# Tuning a minibinder against a DUF3263 protein

The target is a DUF3263 domain-containing protein from Mycolicibacterium hippocampi, possibly just one domain of it.

Target sequence: MQRMQTCSDINAEHQPDDVERAMIEFVRRWHSYGGGPACTIFVEFGITERDFFSRTLALLKTDYTAARLSSATIALMQNVCLWRLDAR

Starting minibinder, 92 residues: MDIEELLEAMEEVLRRAKKELRKYRPELIRMFERGSGDEIRKAWSKLLSFYYRFRHYSRKGDEEKAREYYRKFKKEARRFIALFAKEIEKNR

Folding the sequences together gives this model.
């Protein structure tokens, strides 16, 4: 998404905006169910699941996320993002 | 309207549009499975892209650019609504 920062632009000190926070919360809610349906991601965010999980994976590496979620939860969320990025 | 009022207006449009998309989710899924709906899918992505760009420039303090993307958002919203209504009627 041209307005949203790319994965390469998200550093550890990046502060998520409201949309990015919603992306993190979506994966927090859906990680135990395989990460959520592609159609739902499209309706809520207007981007492909590949863009969604790529961006969310970068957001999960930020200090913002580390301060708010346990390392165990973050690891589970990262694993589902990676699984969705590698799936066909 | 000031920038915050423009933001609220766009968020209201998106909230209502998302509610409609969720209501017609089975039709939307069938449309994508048939390979139809490329135009409505592109319109939705473009609409949200203009919203994201509005927010980007608003946060940078560039009101002129933000207002430009608000105008683009309004135009694309009308187009999306027309495309969505047509596709939903066709797939009922």
């Amino acid at each position: 998404m041209q307005r949203m920062q790319t994965c390469s632009d998200i550093n550890a000190e990046h502060q998520p905006d409201d949309v990015e926070r919603a992306m993190i919360e979506f994966v927090r809610r859906w990680h135990s169910y395989g990460g959520g349906p592609a159609c739902t991601i499209f309706v809520e965010f207007g981007i492909t699941e590949r863009d969604f999980f790529s961006r969310t994976l970068a957001l999960l590496k930020t200090d913002y996320t580390a301060a708010r979620l346990s390392s165990a939860t973050i690891a589970l969320m990262q694993n589902v993002c990676l699984w969705r990025l590698d799936a066909r | 309207m000031d920038i915050e009022e423009l933001l609220e207006a766009m968020e209201e449009v998106l909230r209502r549009a998302k509610k409609e998309l969720r209501k017609y989710r089975p039709e939307l899924i069938r449309m994508f499975e048939r390979g139809s709906g490329d135009e409505i899918r592109k319109a939705w992505s473009k609409l949200l892209s203009f919203y994201y760009r509005f927010r980007h420039y608003s946060r940078k303090g560039d009101e002129e650019k933000a207002r430009e993307y608000y105008r683009k958002f309004k135009k694309e919203a009308r187009r999306f609504i027309a495309l969505f209504a047509k596709e939903i009627e066709k797939n009922r």

The target's site includes a helical stretch from Cys39 to Phe45, the loop at Gly46, the N-terminus, and a patch formed by Asp17, Asp18 and Val19. The binder meets it with helices 1 and 2.

Structures and outcomes alike are computed predictions, with nothing measured in a lab. Each trial mutates the best design so far, called the reference, and only improvements carry forward.

## Trial 1: K18D, L28N, Y51T, Y52I

In helix 1, binder Lys18 touches target Val43 and Glu44, and Leu28 touches target Cys39. In helix 2, Tyr51 grazes target Val19, while Tyr52 contacts target Met4, Val19 and the Phe45 backbone. For predicted binding, these mutations are a large step backward. No reliable pose emerges, though Asp18 on the binder may repel target Glu44.

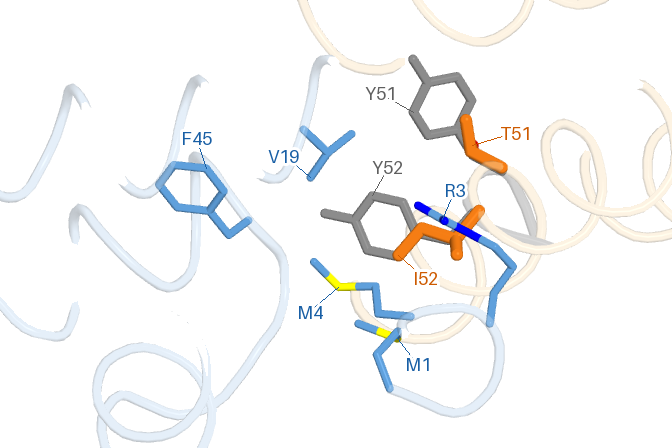
Y52I and Y51T overlaid on the reference pose near target Val19 and Phe45, with old side chains gray, new ones orange and target residues blue. The close-ups each come from a single predicted structure, whose polar contacts are dashed; only those that persist from model to model count as bonds in the text.

## Trial 2: R22Y, R41K, R55T, R59K

Binder Arg22 and Arg59 form salt bridges with target Glu44 and Asp17, respectively. Arg41 touches target Phe42, and Arg55 grazes target Asp18 and Val19. So mutated, the binder is predicted to bind more strongly and becomes the reference.

In a shifted pose, Tyr22 lies against target Thr40 and Val43 and hydrogen-bonds to Glu44. Lys41 still touches target Phe42, Lys59 pairs with target Asp18, and Thr55 has no lasting partner. The tyrosine's packing may help, but its effect is not isolated.

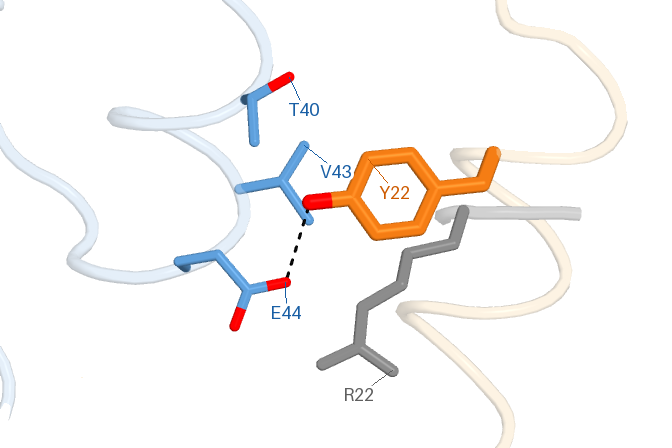
R22Y with target Thr40, Val43 and Glu44.

## Trial 3: I29V, W44H

Binder Ile29 grazes target Cys39. Trp44, in helix 2, covers target Phe42 and Val43 and hydrogen-bonds to their backbone. This variant is expected to be far less able to bind. It has no dependable pose, perhaps because histidine is too small to replace tryptophan.

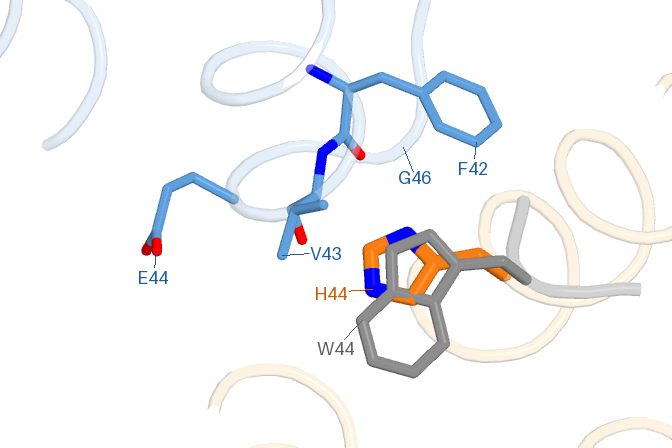
W44H overlaid on the reference pose near target Phe42 and Val43.

## Trial 4: W44Y, R53D

Binder Trp44 holds target Phe42 and Val43, while Arg53 lies against the like-charged target Arg3. In the model, these mutations seem highly unfavorable to binding. Tyr44 keeps the packing but loses the hydrogen bond to target Phe42, and Asp53 finds no partner. The lost contacts may outweigh any relief of repulsion.

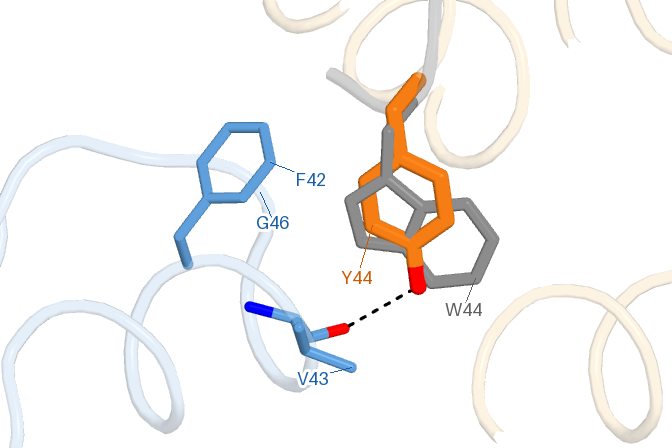
W44Y with target Phe42, Val43 and Gly46.

## Trial 5: A43S, L48F

In helix 2, binder Ala43 has no regular target contact, and Leu48 touches target Phe45. In predicted binding, the pair improves on the reference and is carried forward. Ser43 remains unengaged, while Phe48 spreads across target Glu44, Phe45 and Gly46, and binder Lys18 regains a hydrogen bond to the target's Glu44 backbone. The broad ring probably fits this helix end better, although hydrogen bonds from binder Arg25 and Ser45 disappear.

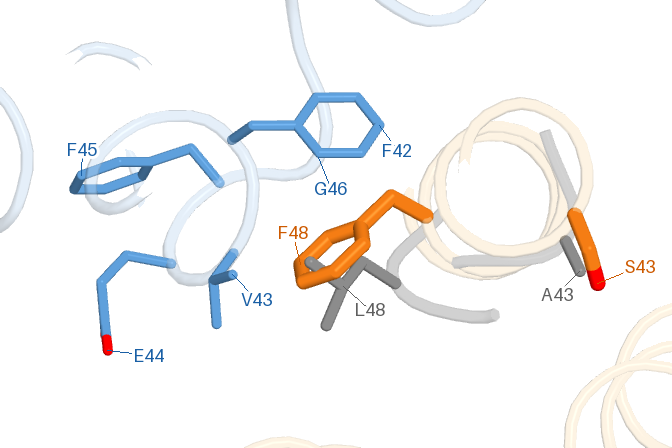
L48F and A43S with target Glu44, Phe45 and Gly46.

## Trial 6: F32H, K41S, F48L, R53F

Binder Phe32 and Lys41 share target Phe42, Phe48 covers target Glu44 to Gly46, and Arg53 brushes the target's N-terminus. With these mutations, the binder is predicted to bind much less strongly. The pose is uncertain, so lost nonpolar packing is only a possible cause.

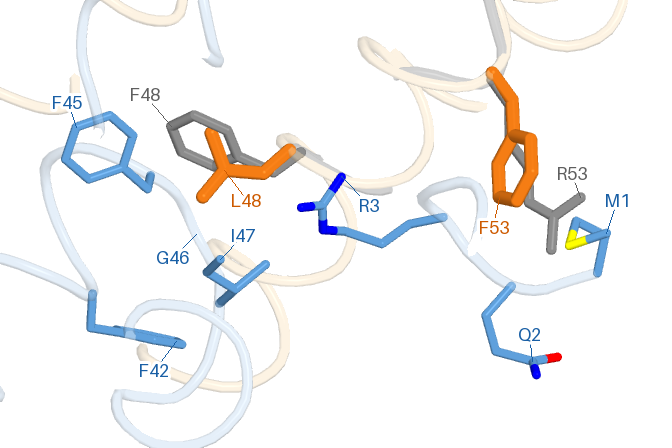
F48L and R53F overlaid on the reference pose near target Arg3 and Phe45.

## Trial 7: F48N, R53N

Binder Phe48 spans target Glu44 to Gly46, and Arg53 grazes target Met1 and Arg3. The variant is expected to leave the binder far less able to bind. Asn48 reaches only target Gly46, Asn53 brushes target Arg3, and binder Lys18 and Lys59 lose salt bridges. A small amide likely cannot replace the ring's surface.

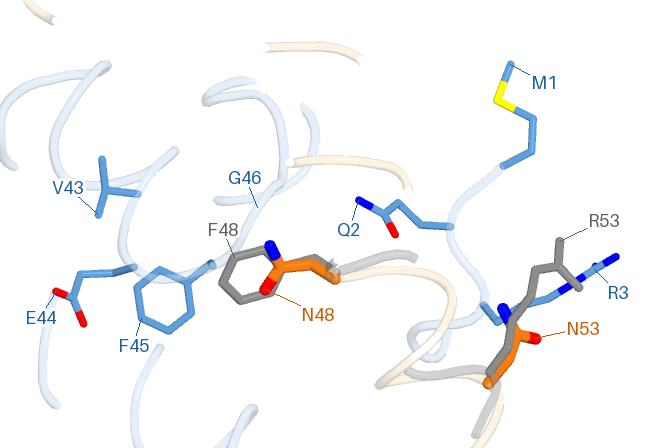
F48N and R53N with target Arg3, Phe45 and Gly46.

## Trial 8: F48V, Y52L

Binder Phe48 and Tyr52 both meet target Phe45, through packing and a backbone hydrogen bond respectively. Placed in the reference, these mutations appear unfavorable to predicted binding. Val48 keeps only target Gly46, and Leu52 only target Val19, suggesting that hydrophobicity without reach is insufficient.

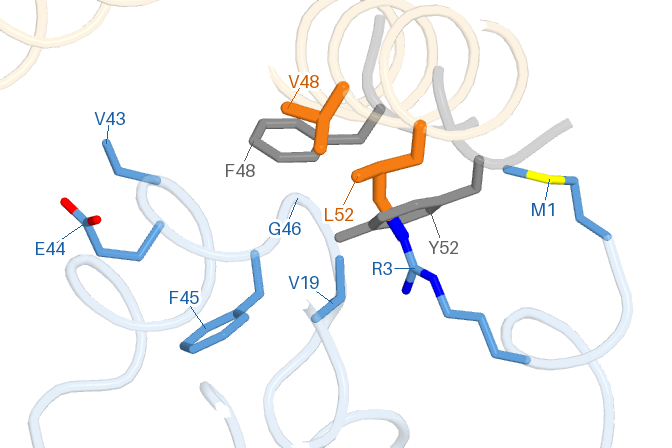
Y52L and F48V with target Val19, Phe45 and Gly46.

## Trial 9: F32L, Y52R

Binder Phe32 rests on target Cys39 and Phe42, and Tyr52 links target Met4, Val19 and Phe45. For computed binding, this is a step backward. Leu32 keeps the same partners. Arg52 retains target Val19 and pairs with Asp17, but loses Met4 and Phe45 and approaches binder Arg55's former position. The new salt bridge apparently cannot cover the losses.

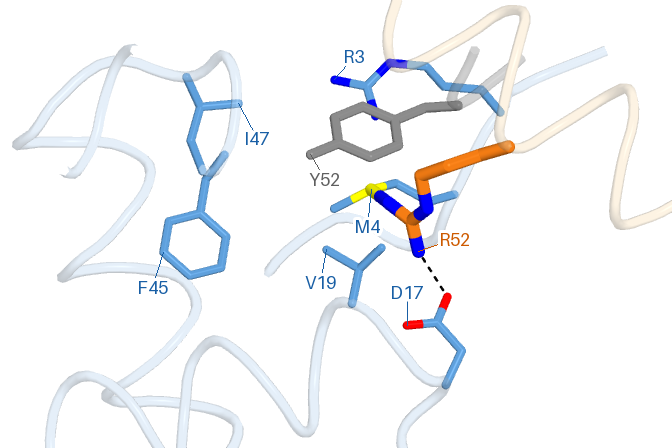
Y52R with target Asp17, Val19 and Phe45.

## Trial 10: F32L, F48Q

Binder Phe32 touches target Cys39 and Phe42, and Phe48 covers target Glu44 to Gly46. If both are mutated, the binder is expected to bind far less strongly. Leu32 again keeps its partners, while Gln48 trades packing for a hydrogen bond to the target's Val43 backbone, probably a poor exchange.

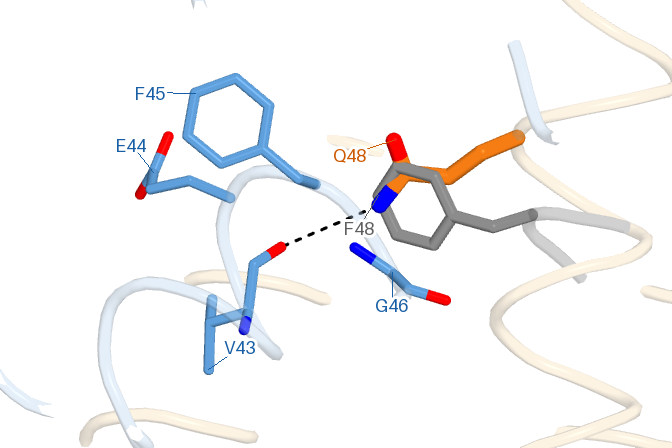
F48Q with target Val43 through Gly46.

## Trial 11: I29M, Y52I

Binder Ile29 grazes target Cys39, and Tyr52 engages target Met4, Val19 and Phe45. This variant is modelled as much less able to bind. Met29 makes the same light contact, but Ile52 has no stable partner, which points to the missing tyrosine.

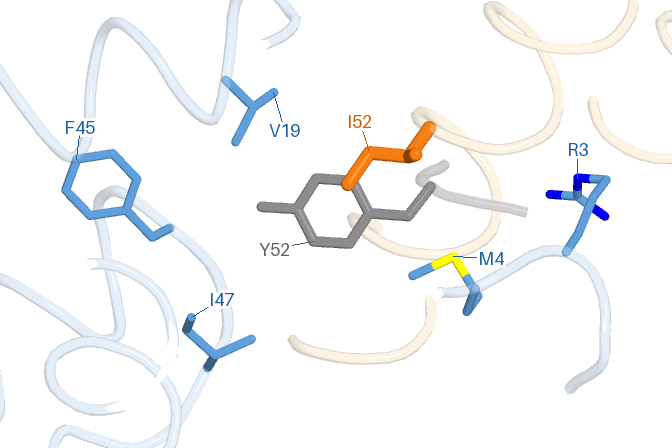
Y52I with target Met4, Val19 and Phe45.

## Trial 12: F32W, T55R

Binder Phe32 sits on target Cys39 and Phe42, while Thr55 is unengaged. The mutations seem favorable to predicted binding, and both enter the reference. Trp32 offers the same partners a larger ring. The restored Arg55 forms a salt bridge with target Asp17 and leans on Val19. Either change could explain the gain.

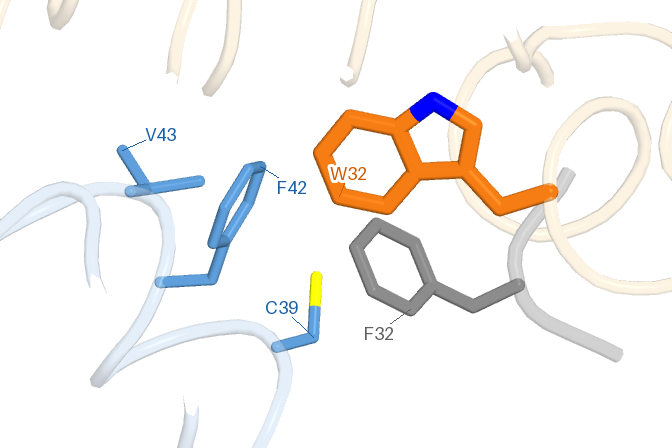
F32W near target Cys39 and Phe42, with the old binder overlaid on the new pose.

## Trial 13: W44F, S45W

Binder Trp44 hydrogen-bonds to the backbone of target Phe42 and Val43, and Ser45 touches target Phe42. In predicted binding, this is a large step backward. Both new rings keep their positions' packing, but Phe44 cannot donate a side-chain hydrogen bond. That loss is a likely cause, though Trp45's bulk may contribute.

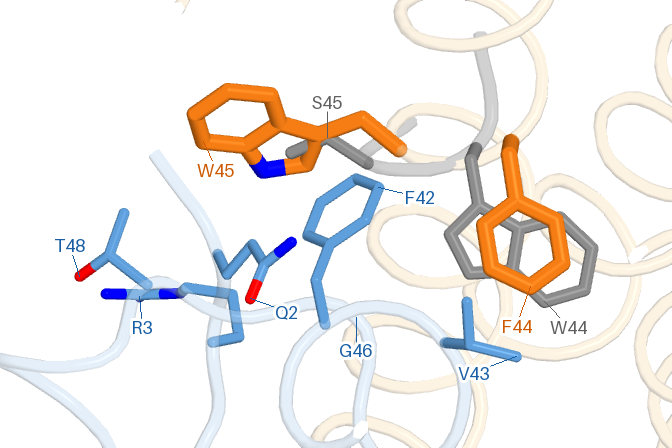
W44F and S45W with target Phe42 and Val43.

## Trial 14: F48W, Y51F

Binder Phe48 covers target Glu44 to Gly46, and Tyr51 brushes target Val19. So changed, the binder is predicted to bind less strongly. Both positions keep their contacts, although binder Arg55 leaves target Val19. The contacts offer no clear explanation.

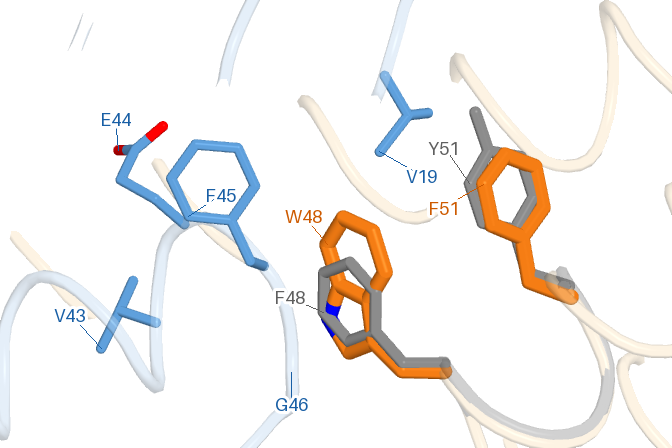
F48W and Y51F with target Val19 and Phe45.

## Trial 15: R53L, R71E

Binder Arg53 touches target Met1, while Arg71, in helix 3, has no regular target contact. The variant is expected to be about as able to bind, and the reference stays. Leu53 only grazes target Arg3, suggesting that the Met1 contact is dispensable.

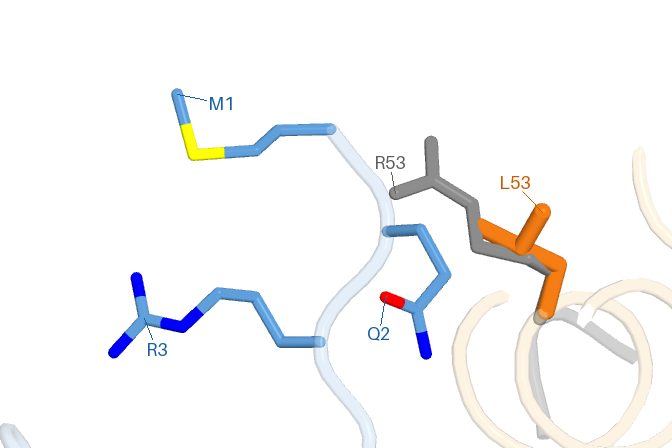
R53L with target Met1, Gln2 and Arg3.

## Trial 16: Y22E, S49Y, R53N, R55Y

Binder Tyr22 contacts target Val43 and Glu44, Ser49 and Arg53 meet the target's N-terminus, and Arg55 pairs with target Asp17. The set appears strongly unfavorable to modelled binding. Glu22 sits near the like-charged target Glu44, Tyr49 grazes target Arg3, and Asn53 disengages. Tyr55 touches target Asp17, but neither it nor binder Lys59 forms a salt bridge there. Poorer charge matching is a plausible cause.

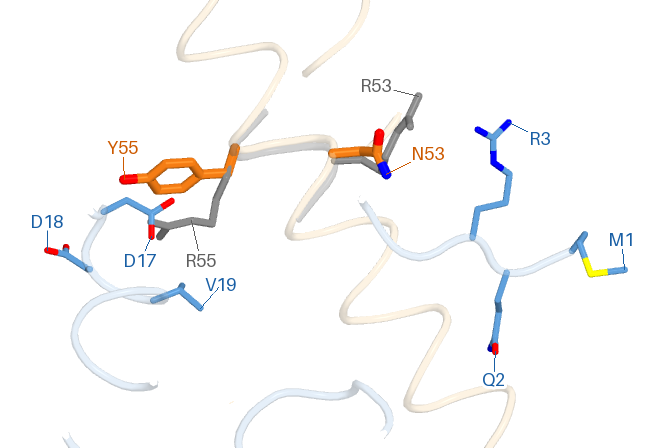
R55Y and R53N with target Arg3, Asp17 and Val19.

## Trial 17: K18L, W32R, Y51I, R53N

Binder Lys18 pairs with target Glu44, Trp32 covers target Cys39 and Phe42, Tyr51 grazes target Val19, and Arg53 touches target Met1. For predicted binding, this is a major setback. No trustworthy pose results, though removing both a salt bridge and aromatic packing could be responsible.

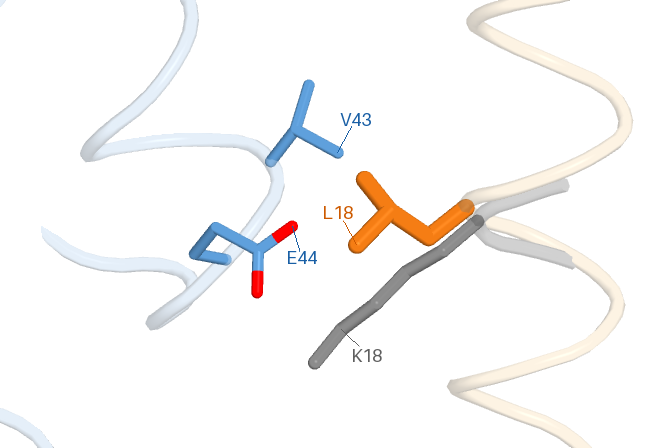
K18L overlaid on the reference pose near target Val43 and Glu44.

## Trial 18: F48V, R53A

Binder Phe48 spans target Glu44 to Gly46, and Arg53 touches target Met1. With both shortened, the binder is predicted to bind far less strongly. The pose shifts: Val48 loses target Glu44, Ala53 disengages, and binder Lys18 and Tyr52 lose their hydrogen bonds to the target backbone. Phe48 may help position these other contacts.

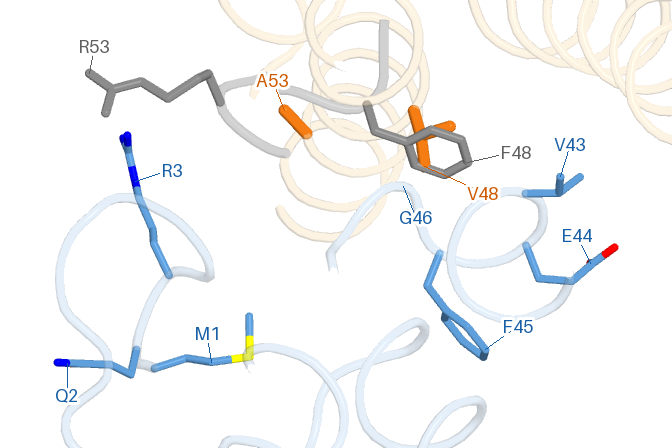
F48V and R53A with target Met1, Glu44 and Phe45.

## Trial 19: Y52Q, R53L

Binder Tyr52 engages target Met4, Val19 and Phe45, and Arg53 touches target Met1. This variant is expected to be much less able to bind. Gln52 merely brushes target Val19, and Leu53 has no lasting contact. Since R53L is tolerated in trial 15, Y52Q is the likelier cause.

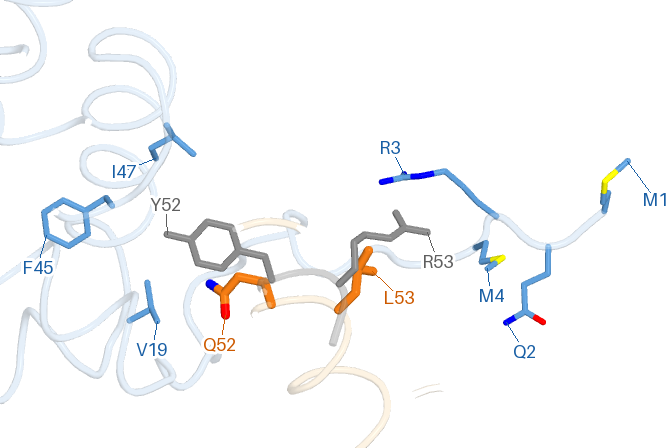
Y52Q and R53L with target Met4, Val19 and Phe45.

## The final design and the target's preferences

The best design comes from trial 12 and is predicted to bind far better than the start. It carries R22Y, F32W, R41K, A43S, L48F and R59K.

Final sequence: MDIEELLEAMEEVLRRAKKELYKYRPELIRMWERGSGDEIKKSWSKLFSFYYRFRHYSKKGDEEKAREYYRKFKKEARRFIALFAKEIEKNR

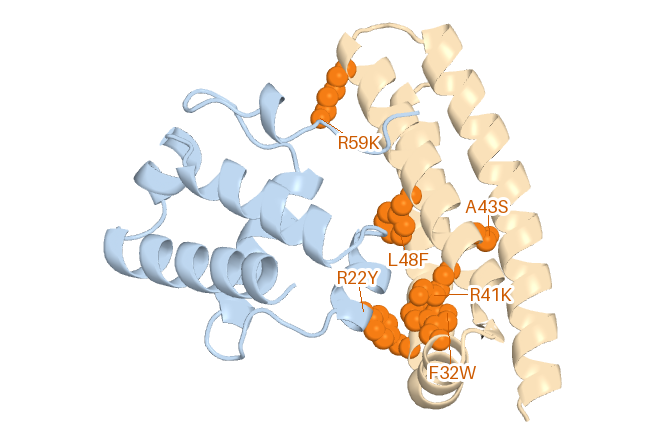
The final complex, with the target pale blue, the binder pale orange and side chains that differ from the start as orange spheres.

The predictions favor an aromatic binder face, though grouped mutations leave individual roles inferred. Trp44 packs against target Phe42 and Val43 and hydrogen-bonds to their backbone. Phe48 covers target Glu44 to Gly46, and Tyr52 links target Met4 and Val19 to the Phe45 backbone. From helix 1, Tyr22 meets target Val43 and Glu44, and Trp32 meets target Cys39 and Phe42.

Around these rings, the predictions favor positive side chains: binder Lys18 toward target Glu44, and binder Arg55 and Lys59 toward target Asp17. Binder position 53 appears less demanding. They disfavor replacing Trp44 even with other rings, putting nonaromatic residues at 48 or 52, and placing acids opposite target Glu44.